# Mutating an antibody Fv against the transcriptional repressor SdpR

The target is the transcriptional repressor SdpR from Alphaproteobacteria: MFEKIHNHSVMDSKKLDLVFSALSDATRRGILANLALGERTVHELTAAFDISQPAVSRHLRVLDSAGLVKREKRGRETFVTAATETAAEAAHWLAHYVDFWTAHFDQMDAILTKQKERPDDR

The starting Fv, with each chain numbered sequentially: VH: EVQLVQSGAEVKKPGASVKVSCKASGYTFTKYDIHWVRQAPGQGLEWIGGIIPKGGSTKYRRKFQGRVTMTADTSTSTVYMELSSLRSEDTAVYYCTRVNLEEIFLHFDYWGQGTLVTVSS VL: DVQVTQSPSSLSASVGDRVTITCRSSQSLSTFFFFNFLSWYLHKPGKAPQLLIYGASYRASGVPDRFSGSGSGTDFTLTISSLQPEDFATYYCLQLAGYTFTFGQGTKVEIK

A model of the two together, with the target as the first chain:
Amino acid sequence: MFEKIHNHSVMDSKKLDLVFSALSDATRRGILANLALGERTVHELTAAFDISQPAVSRHLRVLDSAGLVKREKRGRETFVTAATETAAEAAHWLAHYVDFWTAHFDQMDAILTKQKERPDDR
Amino acid sequence: EVQLVQSGAEVKKPGASVKVSCKASGYTFTKYDIHWVRQAPGQGLEWIGGIIPKGGSTKYRRKFQGRVTMTADTSTSTVYMELSSLRSEDTAVYYCTRVNLEEIFLHFDYWGQGTLVTVSS
Amino acid sequence: DVQVTQSPSSLSASVGDRVTITCRSSQSLSTFFFFNFLSWYLHKPGKAPQLLIYGASYRASGVPDRFSGSGSGTDFTLTISSLQPEDFATYYCLQLAGYTFTFGQGTKVEIK
Repeated sequence: MFEKIHNHSVMDSKKLDLVFSALSDATRRGILANLALGERTVHELTAAFDISQPAVSRHLRVLDSAGLVKREKRGRETFVTAATETAAEAAHWLAHYVDFWTAHFDQMDAILTKQKERPDDR
Repeated sequence: EVQLVQSGAEVKKPGASVKVSCKASGYTFTKYDIHWVRQAPGQGLEWIGGIIPKGGSTKYRRKFQGRVTMTADTSTSTVYMELSSLRSEDTAVYYCTRVNLEEIFLHFDYWGQGTLVTVSS
Repeated sequence: DVQVTQSPSSLSASVGDRVTITCRSSQSLSTFFFFNFLSWYLHKPGKAPQLLIYGASYRASGVPDRFSGSGSGTDFTLTISSLQPEDFATYYCLQLAGYTFTFGQGTKVEIK
């Protein structure tokens, strides 16, 4: 559970689906990594990848729909920034998920280790 | 093979400017940002800033803002760093380096050989 | 502003020793999605810095397996499992946060 984020705002299942779907693609992860250095234009992003600008624009629509980027048109250029608030919410959700499974695996490992240490009755 | 080849050493007087070049080869110049790092004598490494070769967008560490200008020439695959109003504490070896943007773990994967800039009266 | 502190500032060790260097950030690196932007560099006098580890734990191409990195959040470690004569150098960690890169102050490794 997101204790800090439970300020009565919990990322719902549909939002999580959009975020993980957006992050399942290497090009989209690369776009987000580029934005860790600050805002970039669509042209600057296109130059960083060996794909067409229409393909970059499609990736940006997916990221935007997941709430992971913001796009702002300034004159003839479109500027893109990372939307870090959504990323923080997803990261917090995933951290709690990892903590749950880590504890579960530790319990299972302890059980299996004790079973392996038992003398064979045969 | 990726190479970054820098211009030669420079000796400057206080108040002057210096312009160091970094010529890239062995990769697609526009796919990777070029950043600059320096090391003054007896000091650690210090990040100065970087440039996006396409379009020429720059980001500088606050302490250098107003004194540093980075430019790129895509036709020659060369980045320039100009530092103005030089002081004795700007004496350092200046490195250009490439930011690896193909992987989601940003890092400096290739480095120029360094350019010694000496500022003395 | 992110502050990056390495420990120790210097150390002396013999060939074959296990060496551990730590890097602590004033700010967690996992705040930008799940990306880890911690990297380690080796720097020898008269030479350019050399990438050793990126993403906290991935060895760069051609780096011997005696070098390993670990850690997450604010605390990271570079380990040299069996120090070799060529490992005499200064080691730096590098972090990206708040759109700026910040080096640790460095750790000088001297071989006895």

None of these binders has been made or assayed, so every structure and effect on binding is a computed prediction.

## Heavy isoleucine 52 to tryptophan

Problem: Heavy Ile52, in CDR-H2, rests against target Arg40 and Glu44. What does tryptophan do here?

Solution: Predicted affinity decreases, and the parent sequence stays. Heavy Trp52 touches only target Glu44, while target Leu37 gains contact with heavy Asp33 and loses it with light Leu96. The large ring probably fits this spot poorly.

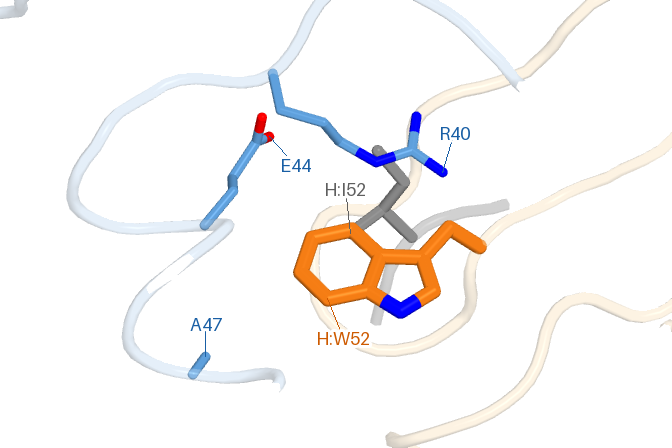
Heavy isoleucine 52 to tryptophan, with the old side chain gray, the new one orange, and target Arg40, Glu44 and Ala47 blue. In every panel, a dashed line is a polar contact in that particular model; the text counts only contacts that most of the models share.

## Heavy lysine 31 to leucine

Problem: Heavy Lys31, in CDR-H1, touches target Ala48 and forms a salt bridge with target Asp50. How does leucine compare?

Solution: The mutation is predicted to be severely damaging and is dropped. Leucine still reaches target Ala48 but no longer meets Asp50. Losing the charge pair is the likely cost.

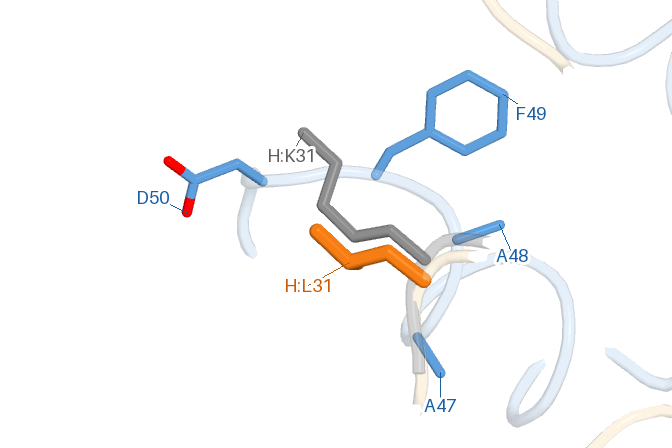
Heavy lysine 31 to leucine, beside target Ala48 and Asp50.

## Light tyrosine 99 to glutamine

Problem: Light Tyr99, in CDR-L3, covers target Ala36, Leu37 and Gly38 at the end of a helix. What if glutamine replaces it?

Solution: The mutation is predicted to be tolerated, with no gain to carry forward. Glutamine keeps target Leu37 and Gly38 but lets go of Ala36, suggesting that the ring is dispensable.

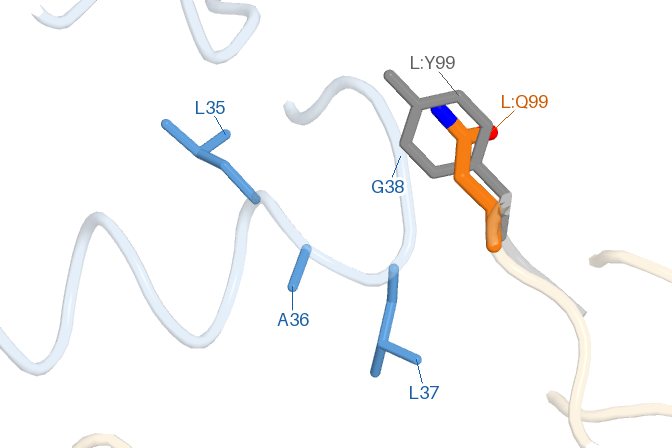
Light tyrosine 99 to glutamine, near target Ala36, Leu37 and Gly38.

## Light phenylalanine 33 to tyrosine and phenylalanine 34 to valine

Problem: In CDR-L1, light Phe33 contacts target Leu68 and Ala87, and light Phe34 contacts target Leu23 and Leu94. What happens with tyrosine and valine, respectively?

Solution: Predicted affinity holds about level, and neither mutation is kept. The tyrosine retains target Ala87 and hydrogen-bonds to the Leu68 backbone, while the valine shifts to target Ala91. Heavy Thr30 also gains a hydrogen bond to the backbone of target Ala47. Gains and losses may cancel.

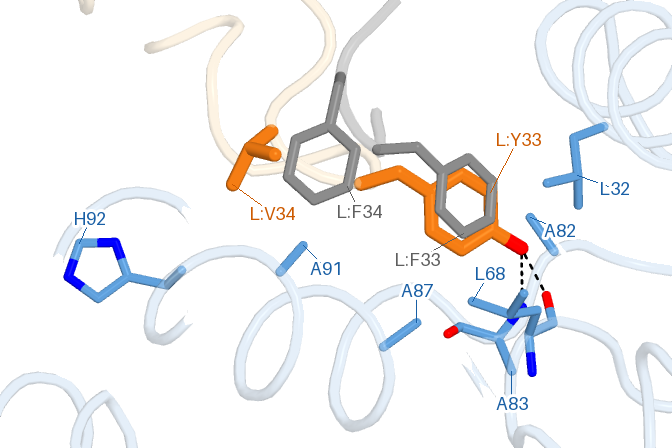
Light phenylalanine 33 to tyrosine and phenylalanine 34 to valine, with target Leu68, Ala87 and Ala91.

## Light phenylalanine 33 to isoleucine

Problem: Suppose only light Phe33, beside target Leu68 and Ala87, changes. What does isoleucine do?

Solution: The modelled interaction is about as strong, so phenylalanine stays. Isoleucine keeps target Ala87 and exchanges Leu68 for Leu32. This nonpolar patch seems to accept several shapes.

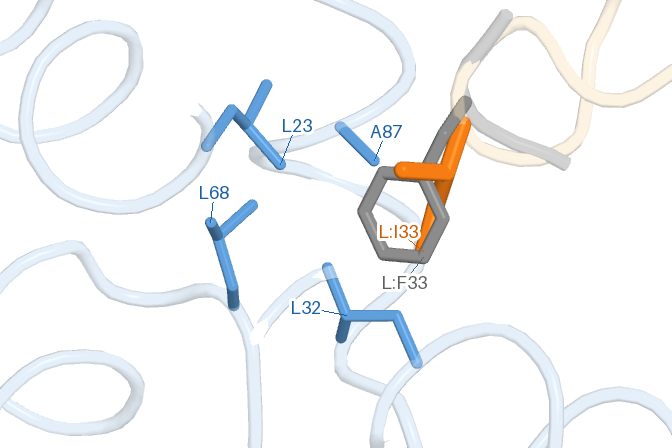
Light phenylalanine 33 to isoleucine, among target Leu32, Leu68 and Ala87.

## Heavy isoleucine 104 to threonine

Problem: Heavy Ile104, in CDR-H3, leans on Arg29 in a target helix. How does threonine fare?

Solution: It is expected to enhance affinity and enters the parent sequence. Threonine touches the same arginine, so the contacts do not explain the gain. A smaller or more polar side chain may sit more comfortably beside that charged residue.

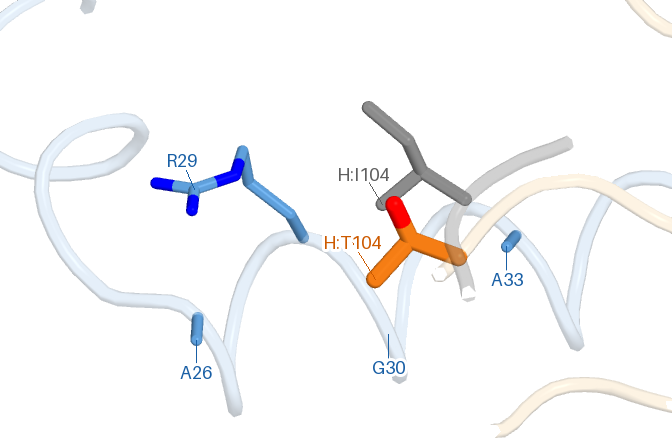
Heavy isoleucine 104 to threonine, near target Arg29, Gly30 and Ala33.

## Light tyrosine 99 to histidine

Problem: Light Tyr99 lies across target Ala36, Leu37 and Gly38. What follows from histidine's smaller ring?

Solution: Predicted binding is essentially unchanged, and tyrosine remains. Histidine preserves these contacts and adds hydrogen bonds to the backbone of target Ala36 and Gly38. Such bonds may merely replace those the same groups make with water.

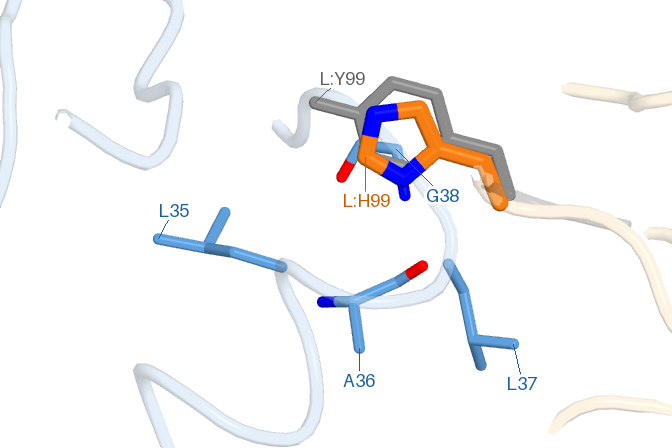
Light tyrosine 99 to histidine, beside target Ala36, Leu37 and Gly38.

## Light tyrosine 99 to asparagine

Problem: What if light Tyr99, over the same target stretch from Ala36 to Gly38, shrinks to asparagine?

Solution: This too is predicted to be tolerated, without displacing the parent sequence. Asparagine reaches only target Leu37, so tyrosine's broader coverage apparently adds little.

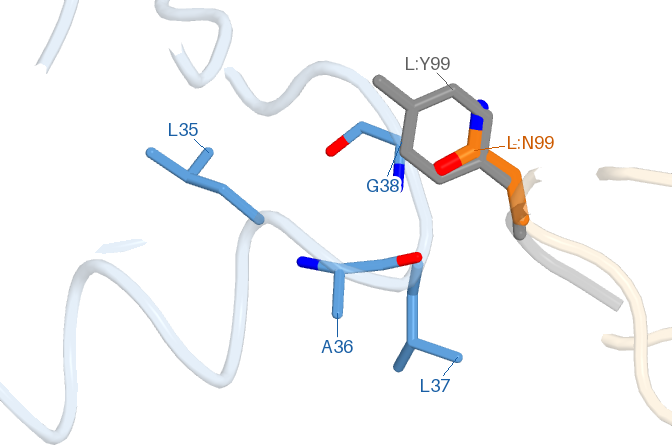
Light tyrosine 99 to asparagine, with target Leu35 through Gly38.

## Heavy threonine 104 to valine and light tyrosine 99 to histidine

Problem: Heavy Thr104 meets target Arg29, and light Tyr99 spans target Ala36 to Gly38. How do valine and histidine fare in their places?

Solution: Predicted affinity stays about the same, and the pair is set aside. Valine touches target Arg29 and Ala33, and histidine again bonds to the target backbone. Since valine resembles threonine in size, the earlier gain may owe more to trimming isoleucine than to adding a hydroxyl.

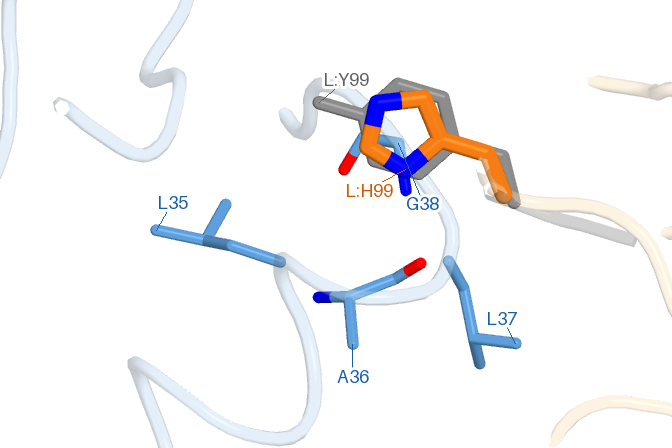
Light tyrosine 99 to histidine in the paired variant, near target Ala36, Leu37 and Gly38.

## Heavy isoleucine 52 to asparagine and light glycine 98 to aspartate

Problem: Heavy Ile52 adjoins target Arg40 and Glu44, while light Gly98, in CDR-L3, has no lasting target contact. What do asparagine and aspartate bring?

Solution: Together they are predicted to boost binding, and both join the parent sequence. Heavy Asn52 touches target Glu44, heavy Lys54 gains target His43 and Glu44, and the heavy Gly55 backbone hydrogen-bonds to that glutamate. Light Asp98 finds no steady target partner, and light Leu96 loses target Leu37. CDR-H2 may now settle closer, but neither mutation can be credited alone.

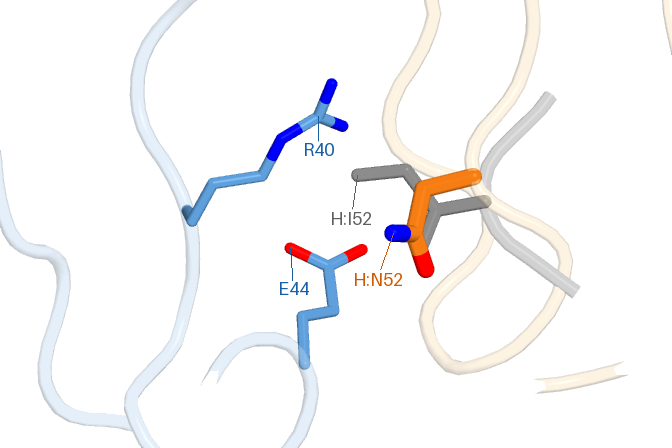
Heavy isoleucine 52 to asparagine, beside target Arg40 and Glu44.

## Heavy asparagine 52 to aspartate

Problem: Heavy Asn52 sits against target Glu44, with target Arg40 nearby. What does aspartate's negative charge do?

Solution: The modelled interaction gets much weaker, so asparagine stays. Aspartate forms a salt bridge with target Arg40 but also lies close to the negative Glu44. Heavy Lys54 loses target His43, and the heavy Ser57 backbone loses its hydrogen bond to target Glu44. Repulsion probably outweighs the new bridge.

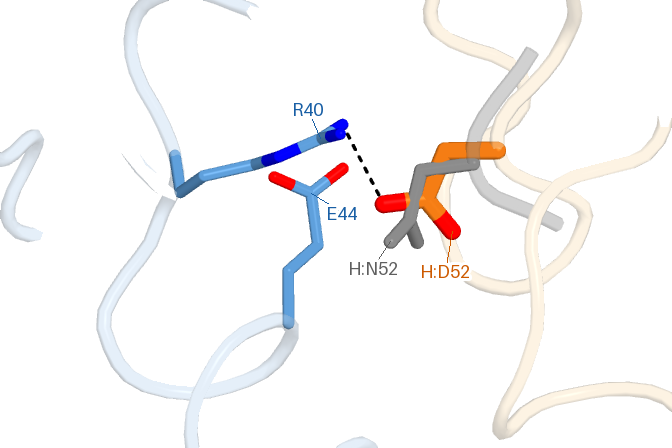
Heavy asparagine 52 to aspartate, with target Arg40 and Glu44.

## Heavy asparagine 100 to glycine

Problem: Heavy Asn100, in CDR-H3, makes no persistent target contact. What happens when it becomes glycine?

Solution: The mutation is predicted to be advantageous and is carried forward. Glycine makes no steady contact either, but heavy Val99 now meets target Leu37, while heavy Leu101 leaves target Asn34. The effect looks indirect, perhaps through backbone angles that glycine adopts more easily.

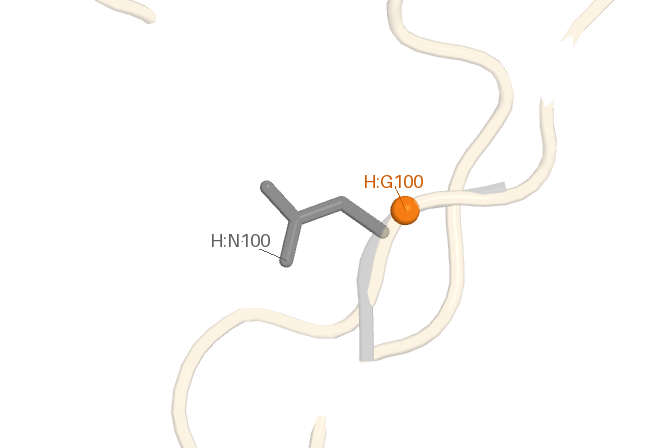
Heavy asparagine 100 to glycine, with no target residue near enough to show.

## Heavy aspartate 33 to glutamine

Problem: Heavy Asp33, in CDR-H1, forms a salt bridge with target Arg40. How does neutral glutamine compare?

Solution: It is expected to reduce affinity sharply and is rejected. Glutamine touches target Leu37 instead. Heavy Lys54 loses target His43, and the backbones of heavy Gly55 and Ser57 release target Glu44. The bridge may therefore also help position CDR-H2.

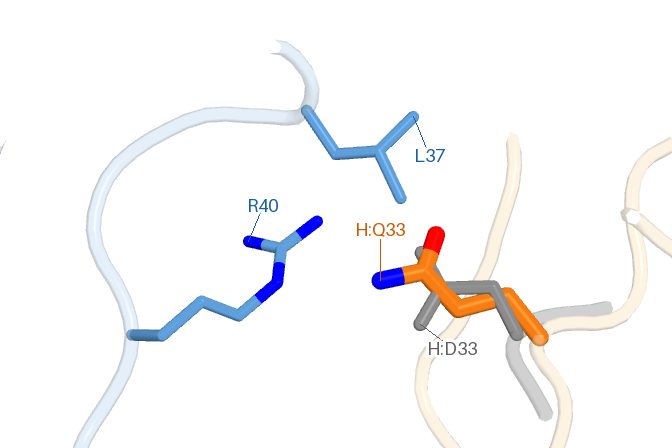
Heavy aspartate 33 to glutamine, near target Leu37 and Arg40.

## Heavy asparagine 52 to glutamate and light tyrosine 99 to histidine

Problem: Heavy Asn52 contacts target Glu44, and light Tyr99 now contacts target Ala36 and Gly38. What comes of substituting glutamate and histidine?

Solution: Predicted affinity decreases steeply, and the parent sequence stands. Glutamate touches target Arg40 but brings its charge near Glu44. Heavy Lys54 loses target His43 and Glu44, and the heavy Ser57 backbone bond breaks. Histidine bonds to the backbone of target Ala36 and made little difference earlier, so repulsion at heavy position 52 is the likelier cause.

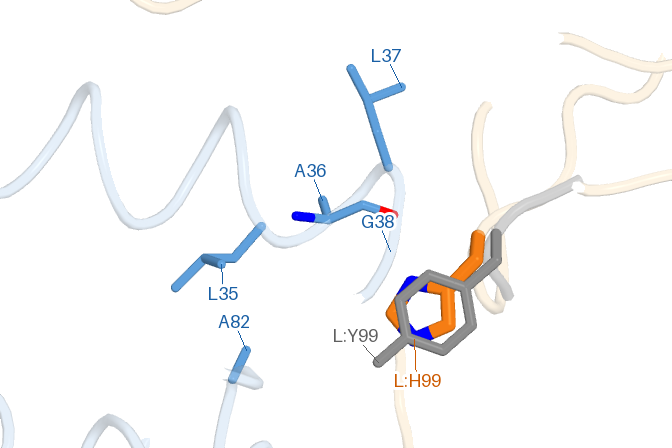
Light tyrosine 99 to histidine, with target Ala36, Leu37, Gly38 and Ala82.

## Light phenylalanine 35 to methionine

Problem: Light Phe35, in CDR-L1, lies along a target helix at Arg29, Leu32 and Ala33. What does methionine change?

Solution: Predicted binding hardly moves, and phenylalanine is retained. Methionine reaches the same residues, so a flexible nonpolar chain seems to serve as well as the ring.

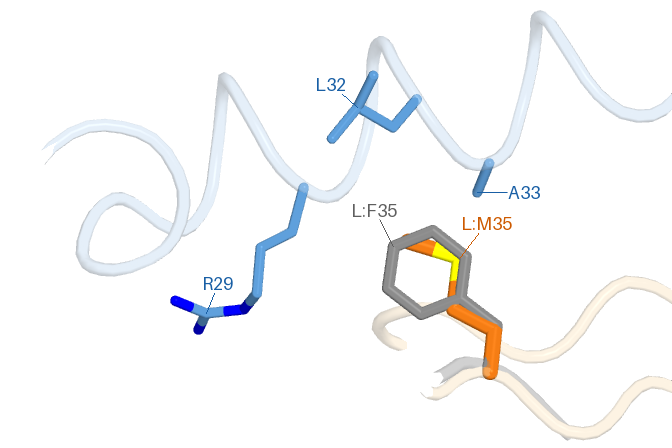
Light phenylalanine 35 to methionine, beside target Arg29, Leu32 and Ala33.

## Light phenylalanine 34 to proline and phenylalanine 35 to methionine

Problem: Light Phe34 touches target Leu23 and Leu94, and light Phe35 touches target Arg29, Leu32 and Ala33. What if they become proline and methionine?

Solution: The pair is predicted to be tolerated, though it is not adopted. Proline has no stable target contact, and methionine keeps target Leu32 and Ala33. The light Phe34 contacts apparently contribute little.

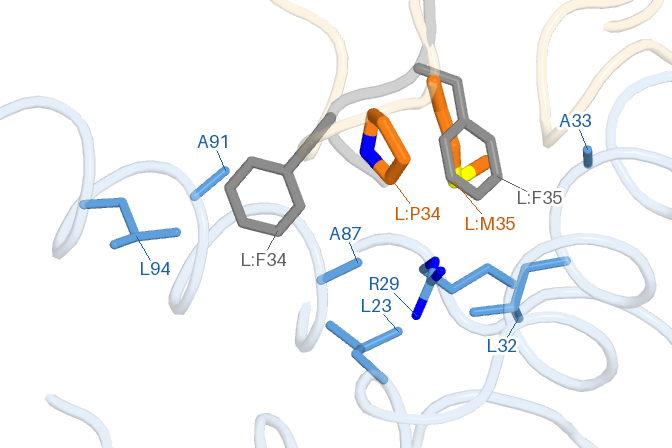
Light phenylalanine 34 to proline and phenylalanine 35 to methionine, among target Leu23, Leu32, Ala33 and Leu94.

## Heavy lysine 31 to serine

Problem: Heavy Lys31 still touches target Ala48 and pairs with target Asp50. How does a small, polar serine fare?

Solution: It is predicted to diminish binding, so lysine stays. Serine hydrogen-bonds to the backbone of target Ala47, which apparently cannot repay the lost salt bridge.

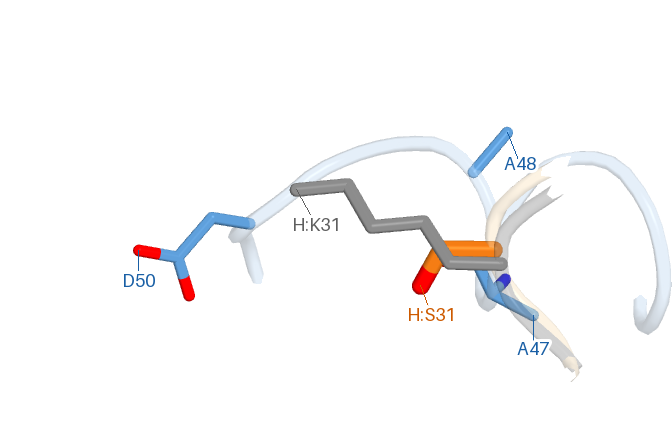
Heavy lysine 31 to serine, near target Ala47, Ala48 and Asp50.

## What the predictions favor against SdpR

The best variant overall combines heavy isoleucine 52 to asparagine, heavy asparagine 100 to glycine, heavy isoleucine 104 to threonine and light glycine 98 to aspartate. Its interface is modelled with confidence, and its predicted binding is far stronger than that of the starting Fv.

Its sequence is: VH: EVQLVQSGAEVKKPGASVKVSCKASGYTFTKYDIHWVRQAPGQGLEWIGGINPKGGSTKYRRKFQGRVTMTADTSTSTVYMELSSLRSEDTAVYYCTRVGLEETFLHFDYWGQGTLVTVSS VL: DVQVTQSPSSLSASVGDRVTITCRSSQSLSTFFFFNFLSWYLHKPGKAPQLLIYGASYRASGVPDRFSGSGSGTDFTLTISSLQPEDFATYYCLQLADYTFTFGQGTKVEIK

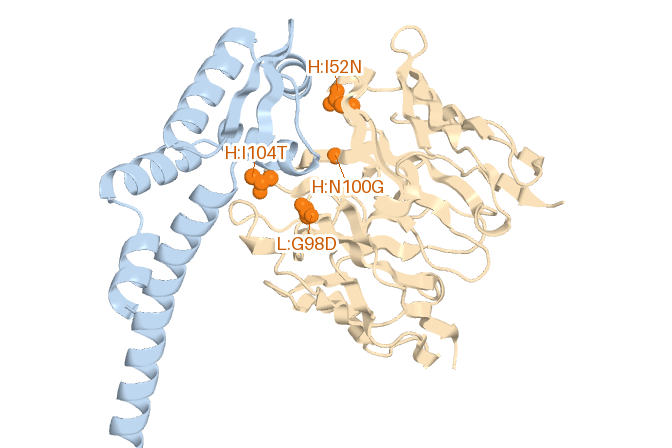
The whole final complex, with the target pale blue, the binder pale orange and side chains that differ from the start as orange spheres.

The predictions favor matched charges above all: a positive side chain at heavy 31 for target Asp50, and a negative one at heavy 33 for target Arg40. At heavy 52 they favor a compact, neutral residue such as asparagine, seen here only alongside light Asp98, with the CDR-H2 backbone hydrogen-bonding to target Glu44. In CDR-H3 they prefer glycine at heavy 100 and a small branched residue at heavy 104, against target Arg29.

Nonpolar side chains from both chains cover the target helix from Leu32 to Leu37. Light positions 33, 34, 35 and 99 accept every replacement tried with little predicted effect, even when hydrogen bonds are added. Other contacting residues, including heavy Leu106 and light Phe32, Phe37 and Phe101, are never varied, so their importance remains open.

The predictions argue against removing either salt bridge, and against placing a bulky ring or a negative charge at heavy 52, beside target Glu44.